# Variants of a Minibinder Against a HEPN Domain-Containing Protein

The target is a HEPN domain-containing protein from Prevotellaceae.

Target sequence: MNSCYANKSDLFIGAAEEINNSTYFYLAVPHSAYYSCFLWMKHLCYSKYGKTENEIKNEVDPTMHGTHEIMAEFIRMRLYDSASKFEEKQRAKEFIAKIGQLKRIRFKADYGEESITITQSMKSIELAKDVLKILKTI

Starting binder: QSEEEARIRRKLRRAQHALIVAIEANADEDDDDPGNPPFSAETFRELLRELKRLGQELMEIRARRAQ

In silico complex, binder last:
């Protein structure tokens, strides 16, 4: 389970928490939290499932653009397809909803004109930890 | 005083962007790019420490001005 992607994922969620616990400047928190999740998705796709980027794209939708969206959909499909219980199927929905919310906060932090508040910072970490918990069930 | 705060805020913004760039580079890393040495965890932690140091410095400046 110790891939370079998994190790970087751990580093980045830890960094998000360290910045959040500092006072005043939270701009990098959503970015670090989001990329922690993305790296764990890479870990699953490339290291655990042994897929190439092209193989993943072809399994999801060959016309789809955007590596992040392709990986998220691939993982959603795996969560849904492997589920035998209602609560397990709900993990796929929760994953997509929460990674989407986190991506939106990250976009605001990276491209918006306003500072990131402590509330938004804490929310981004909460979302990332929830997503990571789901990802780690795989 | 105002100039001092503005200087630290500029440094802080640059440090945050450097961390953001480092995160993206390491997340989008191409295994077959021999031109660039990989970003080390130690170097990343140094960037994080500098960001925290600048944040603390700004807090101290603002505390003095609030007196």
């Amino acid at each position: 389970m110790n891939s370079c992607y998994a190790n970087k994922s751990d580093l980045f969620i830890g960094a998000a928490e360290e910045i959040n616990n500092s006072t005043y400047f939270y701009l990098a928190v959503p970015h670090s939290a989001y990329y922690s999740c993305f790296l764990w998705m890479k870990h699953l796709c490339y290291s655990k499932y042994g897929k190439t980027e092209n193989e993943i794209k072809n399994e999801v939708d060959p016309t789809m653009h955007g590596t992040h969206e392709i990986m998220a959909e691939f993982i959603r499909m795996r969560l849904y397809d492997s589920a035998s219980k209602f609560e397990e199927k709900q993990r796929a929905k929760e994953f997509i909803a929460k990674i989407g919310q986190l991506k939106r906060i990250r976009f605001k932090a990276d491209y918006g004109e306003e500072s990131i508040t402590i509330t938004q910072s804490m929310k981004s970490i909460e979302l990332a930890k929830d997503v990571l918990k789901i990802l780690k069930t795989i | 005083q105002s100039e001092e705060e503005a200087r630290i805020r500029r440094k802080l913004r640059r440090a945050q962007h450097a961390l953001i760039v480092a995160i993206e580079a390491n997340a989008d890393e191409d295994d077959d790019d021999p031109g660039n040495p990989p970003f080390s965890a130690e170097t990343f932690r140094e960037l994080l420490r500098e960001l925290k140091r600048l944040g603390q410095e700004l807090m101290e400046i603002r505390a003095r001005r609030a007196q």

Each change in binding described here is a prediction, not a measurement, and the structures are computed as well.

1. The first variant puts lysine in place of Phe44 and isoleucine in place of Arg45, neighbours on the binder's helix 2. The pair is predicted to be strongly damaging, so the starting design remains the parent. In the parent, binder Phe44 rests against Leu11, Phe12 and Ala15 of the target, and binder Arg45 lies along Leu11. The model finds no reliable placement for the variant, so its new contacts cannot be read. A likely factor is the charge that lysine brings to a greasy, partly aromatic patch, though the two swaps are not separated.

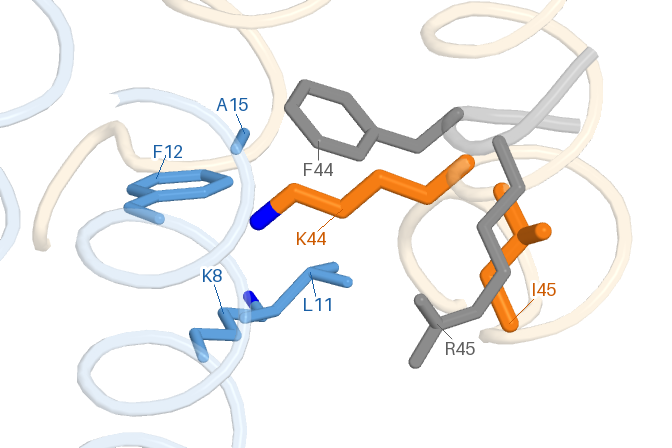
Lysine in place of Phe44 and isoleucine in place of Arg45, laid onto the parent's pose, near the target's Lys8, Leu11, Phe12 and Ala15; old side chains are gray, new ones orange and target residues blue. Here and below, any dashes link polar atoms that lie close in one sampled model; only those that persist from model to model count as bonds in the text.

2. The next variant has methionine in place of Asp31, methionine in place of Phe44 and arginine in place of Lys52. Together these swaps are predicted to be strongly deleterious, and the parent is unchanged. Binder Asp31, in the loop between the helices, only skims the target's Tyr5. On helix 2, Phe44 covers Leu11, Phe12 and Ala15, while Lys52 forms a salt bridge with the target's Glu18. No dependable pose emerges for the variant. Methionine is nonpolar but not aromatic, which may make it a poorer partner for the target's Phe12; the result cannot be pinned on any one swap.

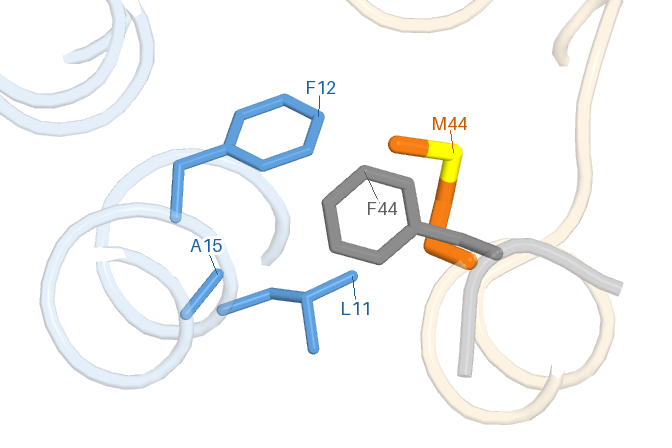
Methionine in place of Phe44, beside the target's Leu11, Phe12 and Ala15.

3. This variant keeps Asp31 and makes only two swaps in the parent: methionine in place of Phe44 and arginine in place of Lys52. It too is predicted to be strongly damaging, and neither swap is carried forward. The change at position 31 is therefore not needed for a large loss. Once more the interface is not modelled with confidence, so the fate of the contacts with Leu11, Phe12, Ala15 and Glu18 of the target is unknown. Since arginine keeps the positive charge of Lys52, loss of charge cannot be the explanation; the loss of the aromatic ring at position 44 is one possibility.

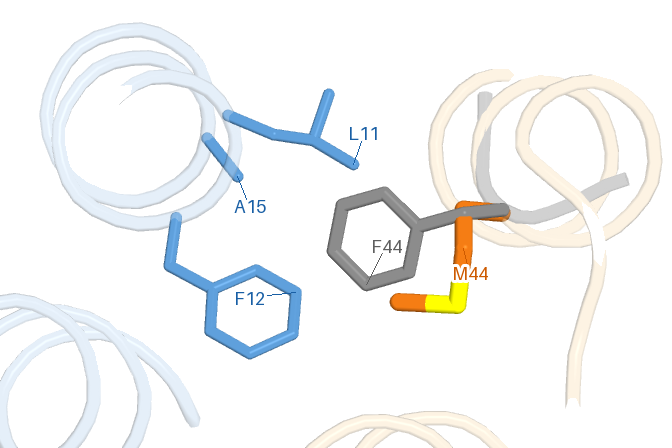
Methionine in place of Phe44, laid onto the parent's pose, with the target's Leu11, Phe12 and Ala15.

4. Here valine stands in place of Ile23, in the middle of helix 1. The swap is predicted to be neutral, and the parent keeps its isoleucine. Binder Ile23 nestles among the target's Phe12, His31, Ser32 and Tyr35. Valine still meets all of these but Ser32. Elsewhere, the side chain of binder Gln16 gains a hydrogen bond to the backbone of the target's Phe25, and binder Phe39 comes to rest on the target's Phe12. Valine is slightly smaller but equally nonpolar, which probably explains why so little changes.

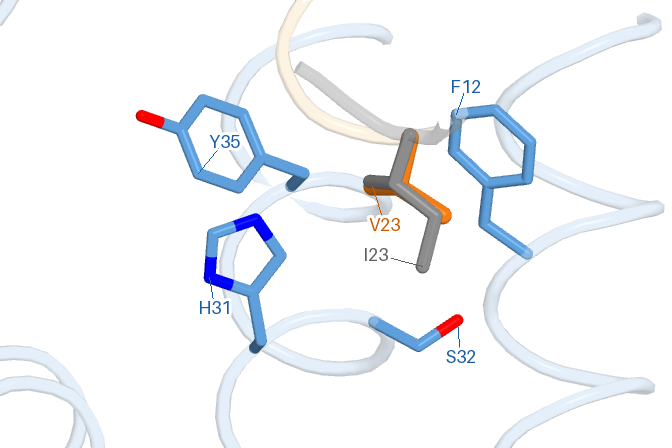
Valine in place of Ile23, among the target's Phe12, His31, Ser32 and Tyr35.

5. Three swaps arrive together: serine in place of Ile20, leucine in place of Asp28, and lysine in place of Arg45. The variant is predicted to be strongly deleterious, and the parent stands. Binder Ile20, on helix 1, fits against Ala28 and His31 of the target. Asp28, near the end of that helix, comes close to Phe38, Lys42 and His68, and Arg45 lies on Leu11. The variant's own contacts are too uncertain to describe. Serine is small and polar where isoleucine had offered a broad nonpolar surface, a plausible contributor, but the three swaps cannot be told apart.

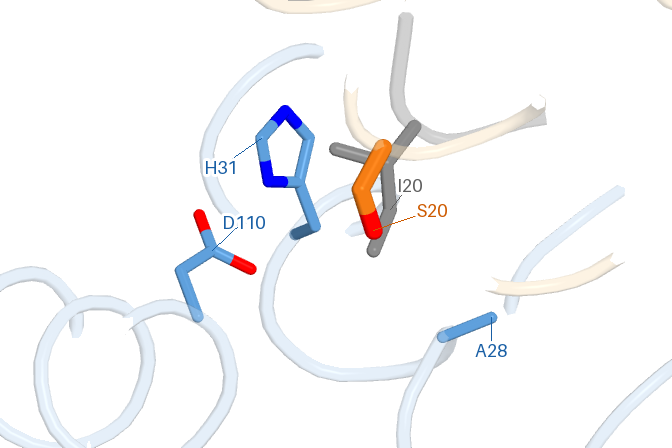
Serine in place of Ile20, with the target's Ala28, His31 and Asp110.

6. A single swap follows on helix 2, asparagine in place of Leu48. It is predicted to be strongly damaging, so Leu48 stays in the parent. That leucine sits over the target's Ala15, Glu18 and Ile19. With asparagine there, the model no longer settles on a trustworthy pose. Because nothing else changes, the predicted loss belongs to this swap alone. The likely reason is polarity: asparagine is close to leucine in size but is a poor match for the nonpolar side chains of Ala15 and Ile19.

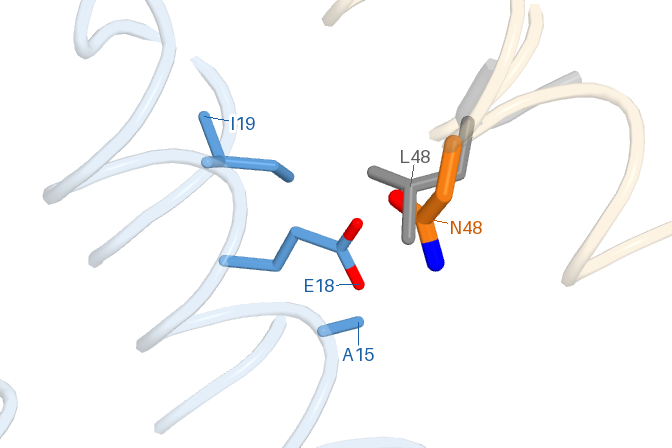
Asparagine in place of Leu48, facing the target's Ala15, Glu18 and Ile19.

7. This variant carries phenylalanine in place of Leu12, leucine in place of Gln16 and proline in place of Leu51. The set is predicted to be strongly deleterious and is not kept. On helix 1 of the parent, Leu12 touches the target's Phe25, while the side chain of Gln16 hydrogen-bonds to the backbone of Leu27 and also lies against that residue. On helix 2, Leu51 covers Ile19. No firm interface is modelled for the variant. Proline generally fits poorly within a helix, so it is a reasonable suspect, but the individual effects remain unknown.

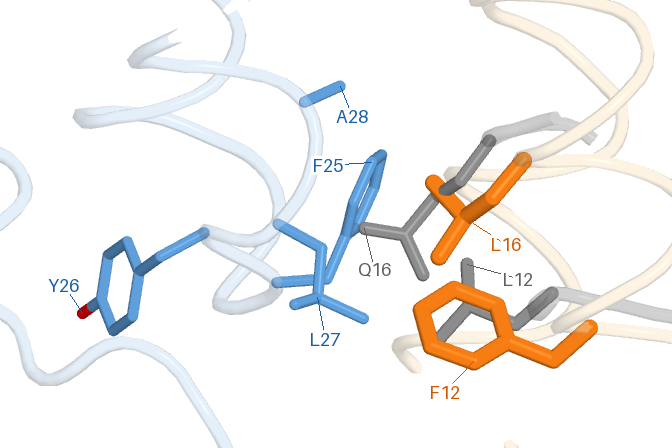
Leucine in place of Gln16 and phenylalanine in place of Leu12, near the target's Phe25, Tyr26, Leu27 and Ala28.

8. Now lysine takes the place of Arg9, lysine the place of Met59 and glutamine the place of Arg62. The combination is predicted to be tolerated, with no clear change, and the parent keeps all three original residues. Lys9, on helix 1, settles on the target's Phe25, which Arg9 had only approached. On helix 2, Lys59 keeps Met59's contact with Tyr24 but not the one with Thr23, and Gln62 stays on Tyr24 without Arg62's hydrogen bond. Small gains and losses may offset one another.

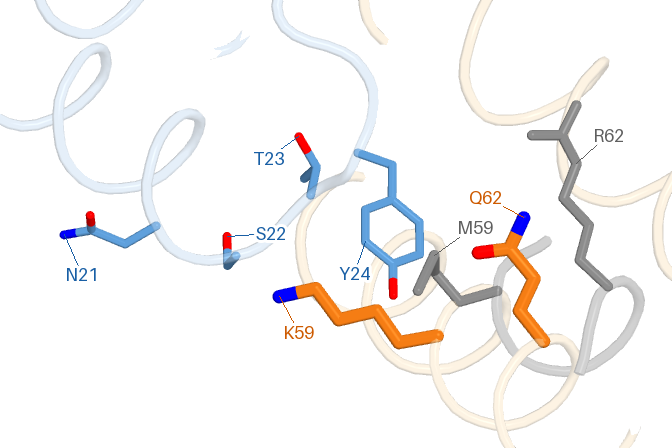
Lysine in place of Met59 and glutamine in place of Arg62, around the target's Asn21, Ser22, Thr23 and Tyr24.

9. Glutamate in place of Asp28 is the only swap in this variant. It is predicted to be beneficial, and the variant becomes the new parent. Asp28 had merely come near the target's Phe38, Lys42 and His68. Glu28 hydrogen-bonds to Tyr35 and His68 and lies against both, while its backbone hydrogen-bonds to Lys42. Binder Asp31 also gains a contact with the target's Cys4. Glutamate has the same charge as aspartate on a longer side chain, so the extra reach probably accounts for the new polar contacts.

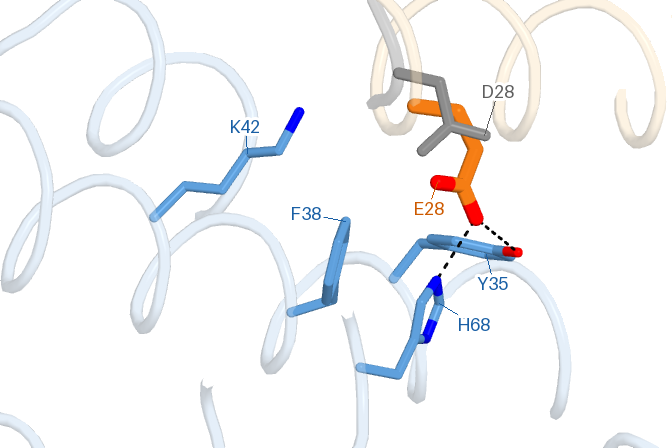
Glutamate in place of Asp28, with the target's Tyr35, Phe38, Lys42 and His68.

10. To that parent, the next variant adds phenylalanine in place of Leu12 and arginine in place of Glu29. The pair is predicted to be advantageous, and both swaps are carried forward. Phe12 of the binder keeps Leu12's contact with the target's Phe25 and adds Thr23. Arg29, in the loop after helix 1, makes a backbone hydrogen bond to Lys42, although its positive charge lies close to that of Lys8. Binder Glu24 loses a salt bridge with Arg106. The larger aromatic side chain at position 12 may help by covering more of the target, but the two swaps are not isolated.

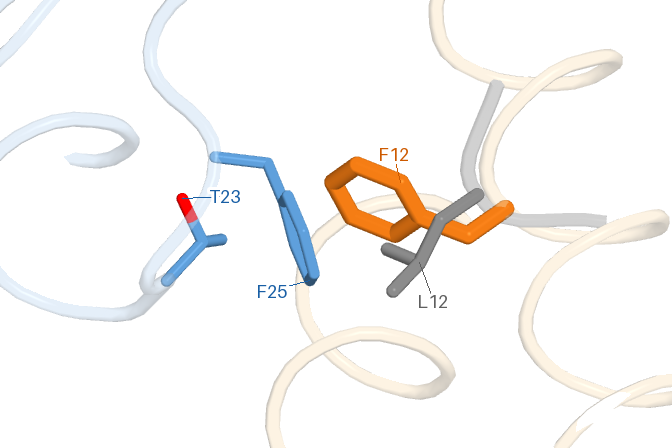
Phenylalanine in place of Leu12, beside the target's Thr23 and Phe25.

11. This variant has histidine in place of the binder's Phe12 and alanine in place of Lys52. Together they are predicted to be strongly damaging, and the parent retains both residues. His12 still touches the target's Thr23 and Phe25, so the listed contacts there do not explain the drop. Ala52 only grazes Ser22 and gives up the salt bridge that Lys52 makes with Glu18. Glu28 also loses its backbone hydrogen bond to Lys42. The missing charge pair is the clearest local loss, but its share of the effect is unknown.

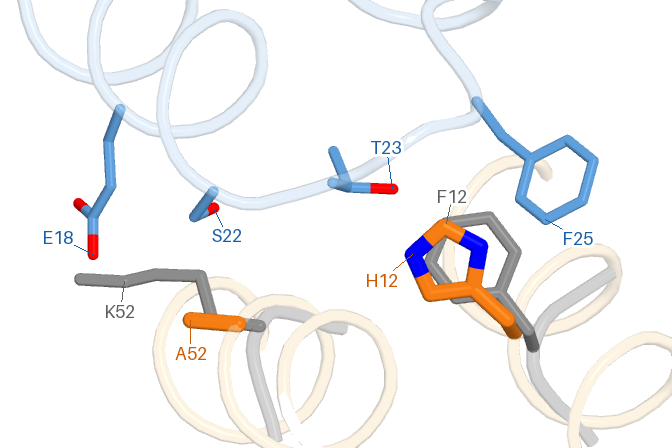
Histidine in place of Phe12 and alanine in place of Lys52, near the target's Glu18, Ser22, Thr23 and Phe25.

12. Three positions on helix 1 change at once: glutamine in place of Leu19, methionine in place of Ile23 and proline in place of Glu28. The variant is predicted to be strongly deleterious, and the parent is kept. Binder Leu19 lies at the fringe of the target's Ile19 and Ala28, Ile23 sits among Phe12, Ser32 and Tyr35, and Glu28 bonds to Tyr35, His68 and Lys42. The model offers no reliable view of the replacements. Proline cannot supply glutamate's charged side chain, which may matter here, though the other swaps could contribute.

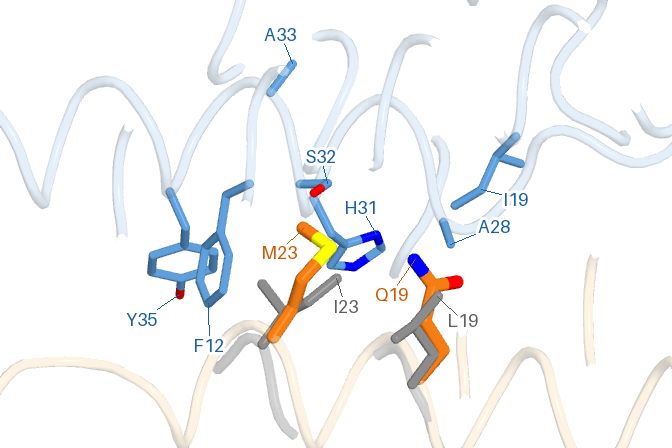
Methionine in place of Ile23 and glutamine in place of Leu19, laid onto the parent's pose, with the target's Phe12, Ile19, Ala28, His31, Ser32, Ala33 and Tyr35.

13. Glutamate in place of Ala27, late in helix 1, is tested by itself. The swap is predicted to be strongly damaging, and Ala27 remains. In the parent this small residue fits against the target's Tyr35 and Leu39, and its backbone hydrogen-bonds to Lys42. The computed pose for the variant is too uncertain to show which of these contacts survive. Glutamate is both larger and charged, so it probably suits neither the space nor the nonpolar surroundings that alanine occupies.

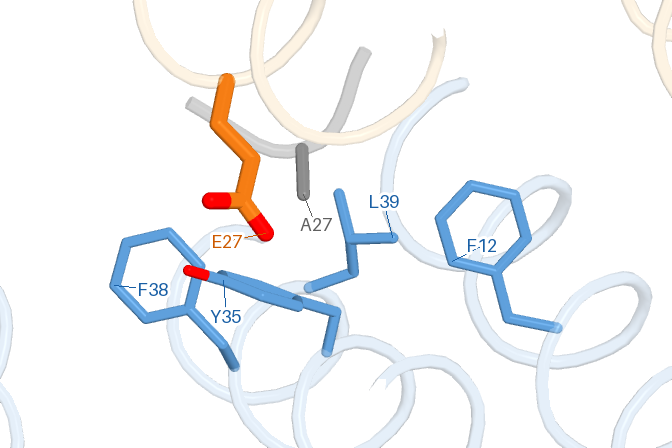
Glutamate in place of Ala27, laid onto the parent's pose, near the target's Phe12, Tyr35, Phe38 and Leu39.

14. The next variant combines lysine in place of Glu24, tyrosine in place of Arg45 and lysine in place of Met59. The set is predicted to be beneficial, and all three swaps enter the parent. On helix 1, Lys24 keeps Glu24's contact with the target's Tyr35 and adds a salt bridge with Asp110. On helix 2, Tyr45 still covers Leu11, while the side chain of Lys59 hydrogen-bonds to the backbone of Asn21 and reaches Ser22, Thr23 and Tyr24. Some contacts are lost, including Glu28's hydrogen bond to Tyr35. Opposite charges at Lys24 and Asp110 offer one plausible reason, but no swap can be credited alone.

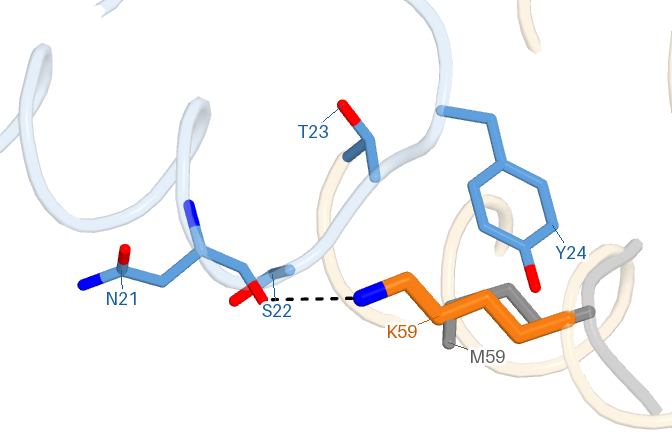
Lysine in place of Met59, with the target's Asn21, Ser22, Thr23 and Tyr24.

15. Leucine in place of Ile20 and tyrosine in place of Leu48 come next, one on each helix. The pair is predicted to be strongly deleterious, leaving the parent as it was. Binder Ile20 lies against the target's Leu27, Ala28 and His31, and Leu48 against Ala15 and Ile19. The variant has no well-defined modelled interface. Tyrosine is bulkier than leucine and carries a polar group, so it may fit badly over Ala15 and Ile19; the part played by leucine at position 20 is unresolved.

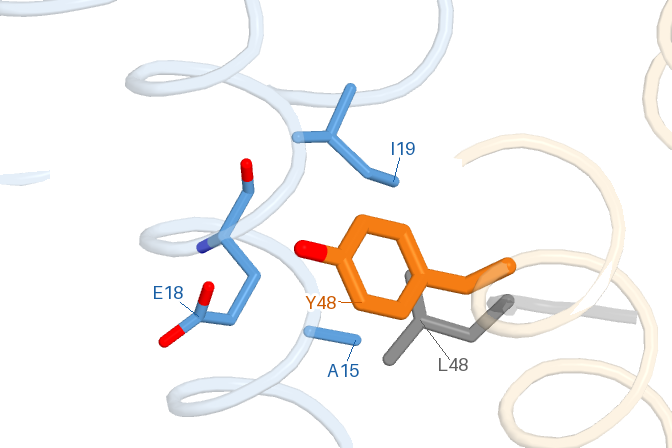
Tyrosine in place of Leu48, facing the target's Ala15, Glu18 and Ile19.

16. The last variant makes one swap, valine in place of Ile20. It is predicted to be damaging, though not as severely as many of the losses above, and Ile20 stays. Valine touches the same target residues as isoleucine: Leu27, Ala28 and His31. On helix 2, Lys52 loses its packing against Glu18, and Lys59 loses its hydrogen bond to the backbone of Asn21. Valine's smaller size may leave the site less well filled, but the contacts do not settle the matter.

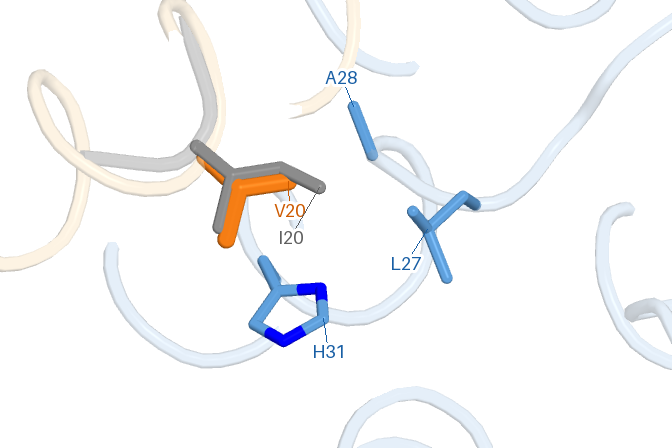
Valine in place of Ile20, against the target's Leu27, Ala28 and His31.

The best design overall is the parent that emerges from variant 14. It carries phenylalanine at 12, lysine at 24, glutamate at 28, arginine at 29, tyrosine at 45 and lysine at 59, and is predicted to bind far better than the starting design.

Final design: QSEEEARIRRKFRRAQHALIVAIKANAERDDDDPGNPPFSAETFYELLRELKRLGQELKEIRARRAQ

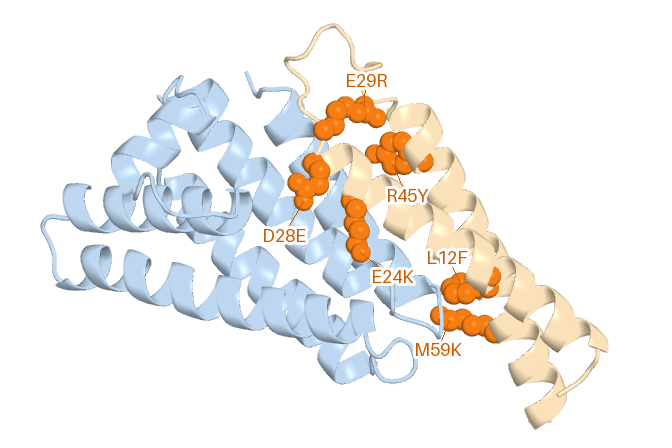
The whole final complex, with the target in pale blue, the binder in pale orange and the side chains that differ from the start shown as orange spheres.

## What this target wants from a binder

The predictions favor a nonpolar core shared by both helices. On helix 1, position 20 wants isoleucine against the target's Leu27, Ala28 and His31; even valine is predicted to cost binding. Position 23 is more forgiving, since valine does as well as isoleucine. Position 27 wants a small residue such as alanine beside Tyr35 and Leu39, and glutamate there is best avoided. On helix 2, position 48 wants leucine over Ala15 and Ile19, not asparagine. Phenylalanine at 44 looks worth keeping against Phe12 and Ala15, although its replacements were always tested with other swaps.

Around that core, the predictions favor well-placed polar and charged groups. Glutamate at 28, which reaches His68, is the clearest gain because it was tested alone. Lysine at 24 pairs with Asp110, and lysine at 59 reaches the backbone of Asn21, but their benefit was seen only together with tyrosine at 45. Phenylalanine at 12, against Thr23 and Phe25, likewise earned its place alongside arginine at 29. Lysine at 52, opposite Glu18, is prudent to keep, though no variant isolates it.

What to avoid, then, is polarity or charge in the nonpolar core and excess bulk where alanine sits. Proline within the helices is also a risk, though it appeared only in combinations. A preserved list of contacts is no guarantee either: valine at 20 keeps its neighbours and is still predicted to bind less well.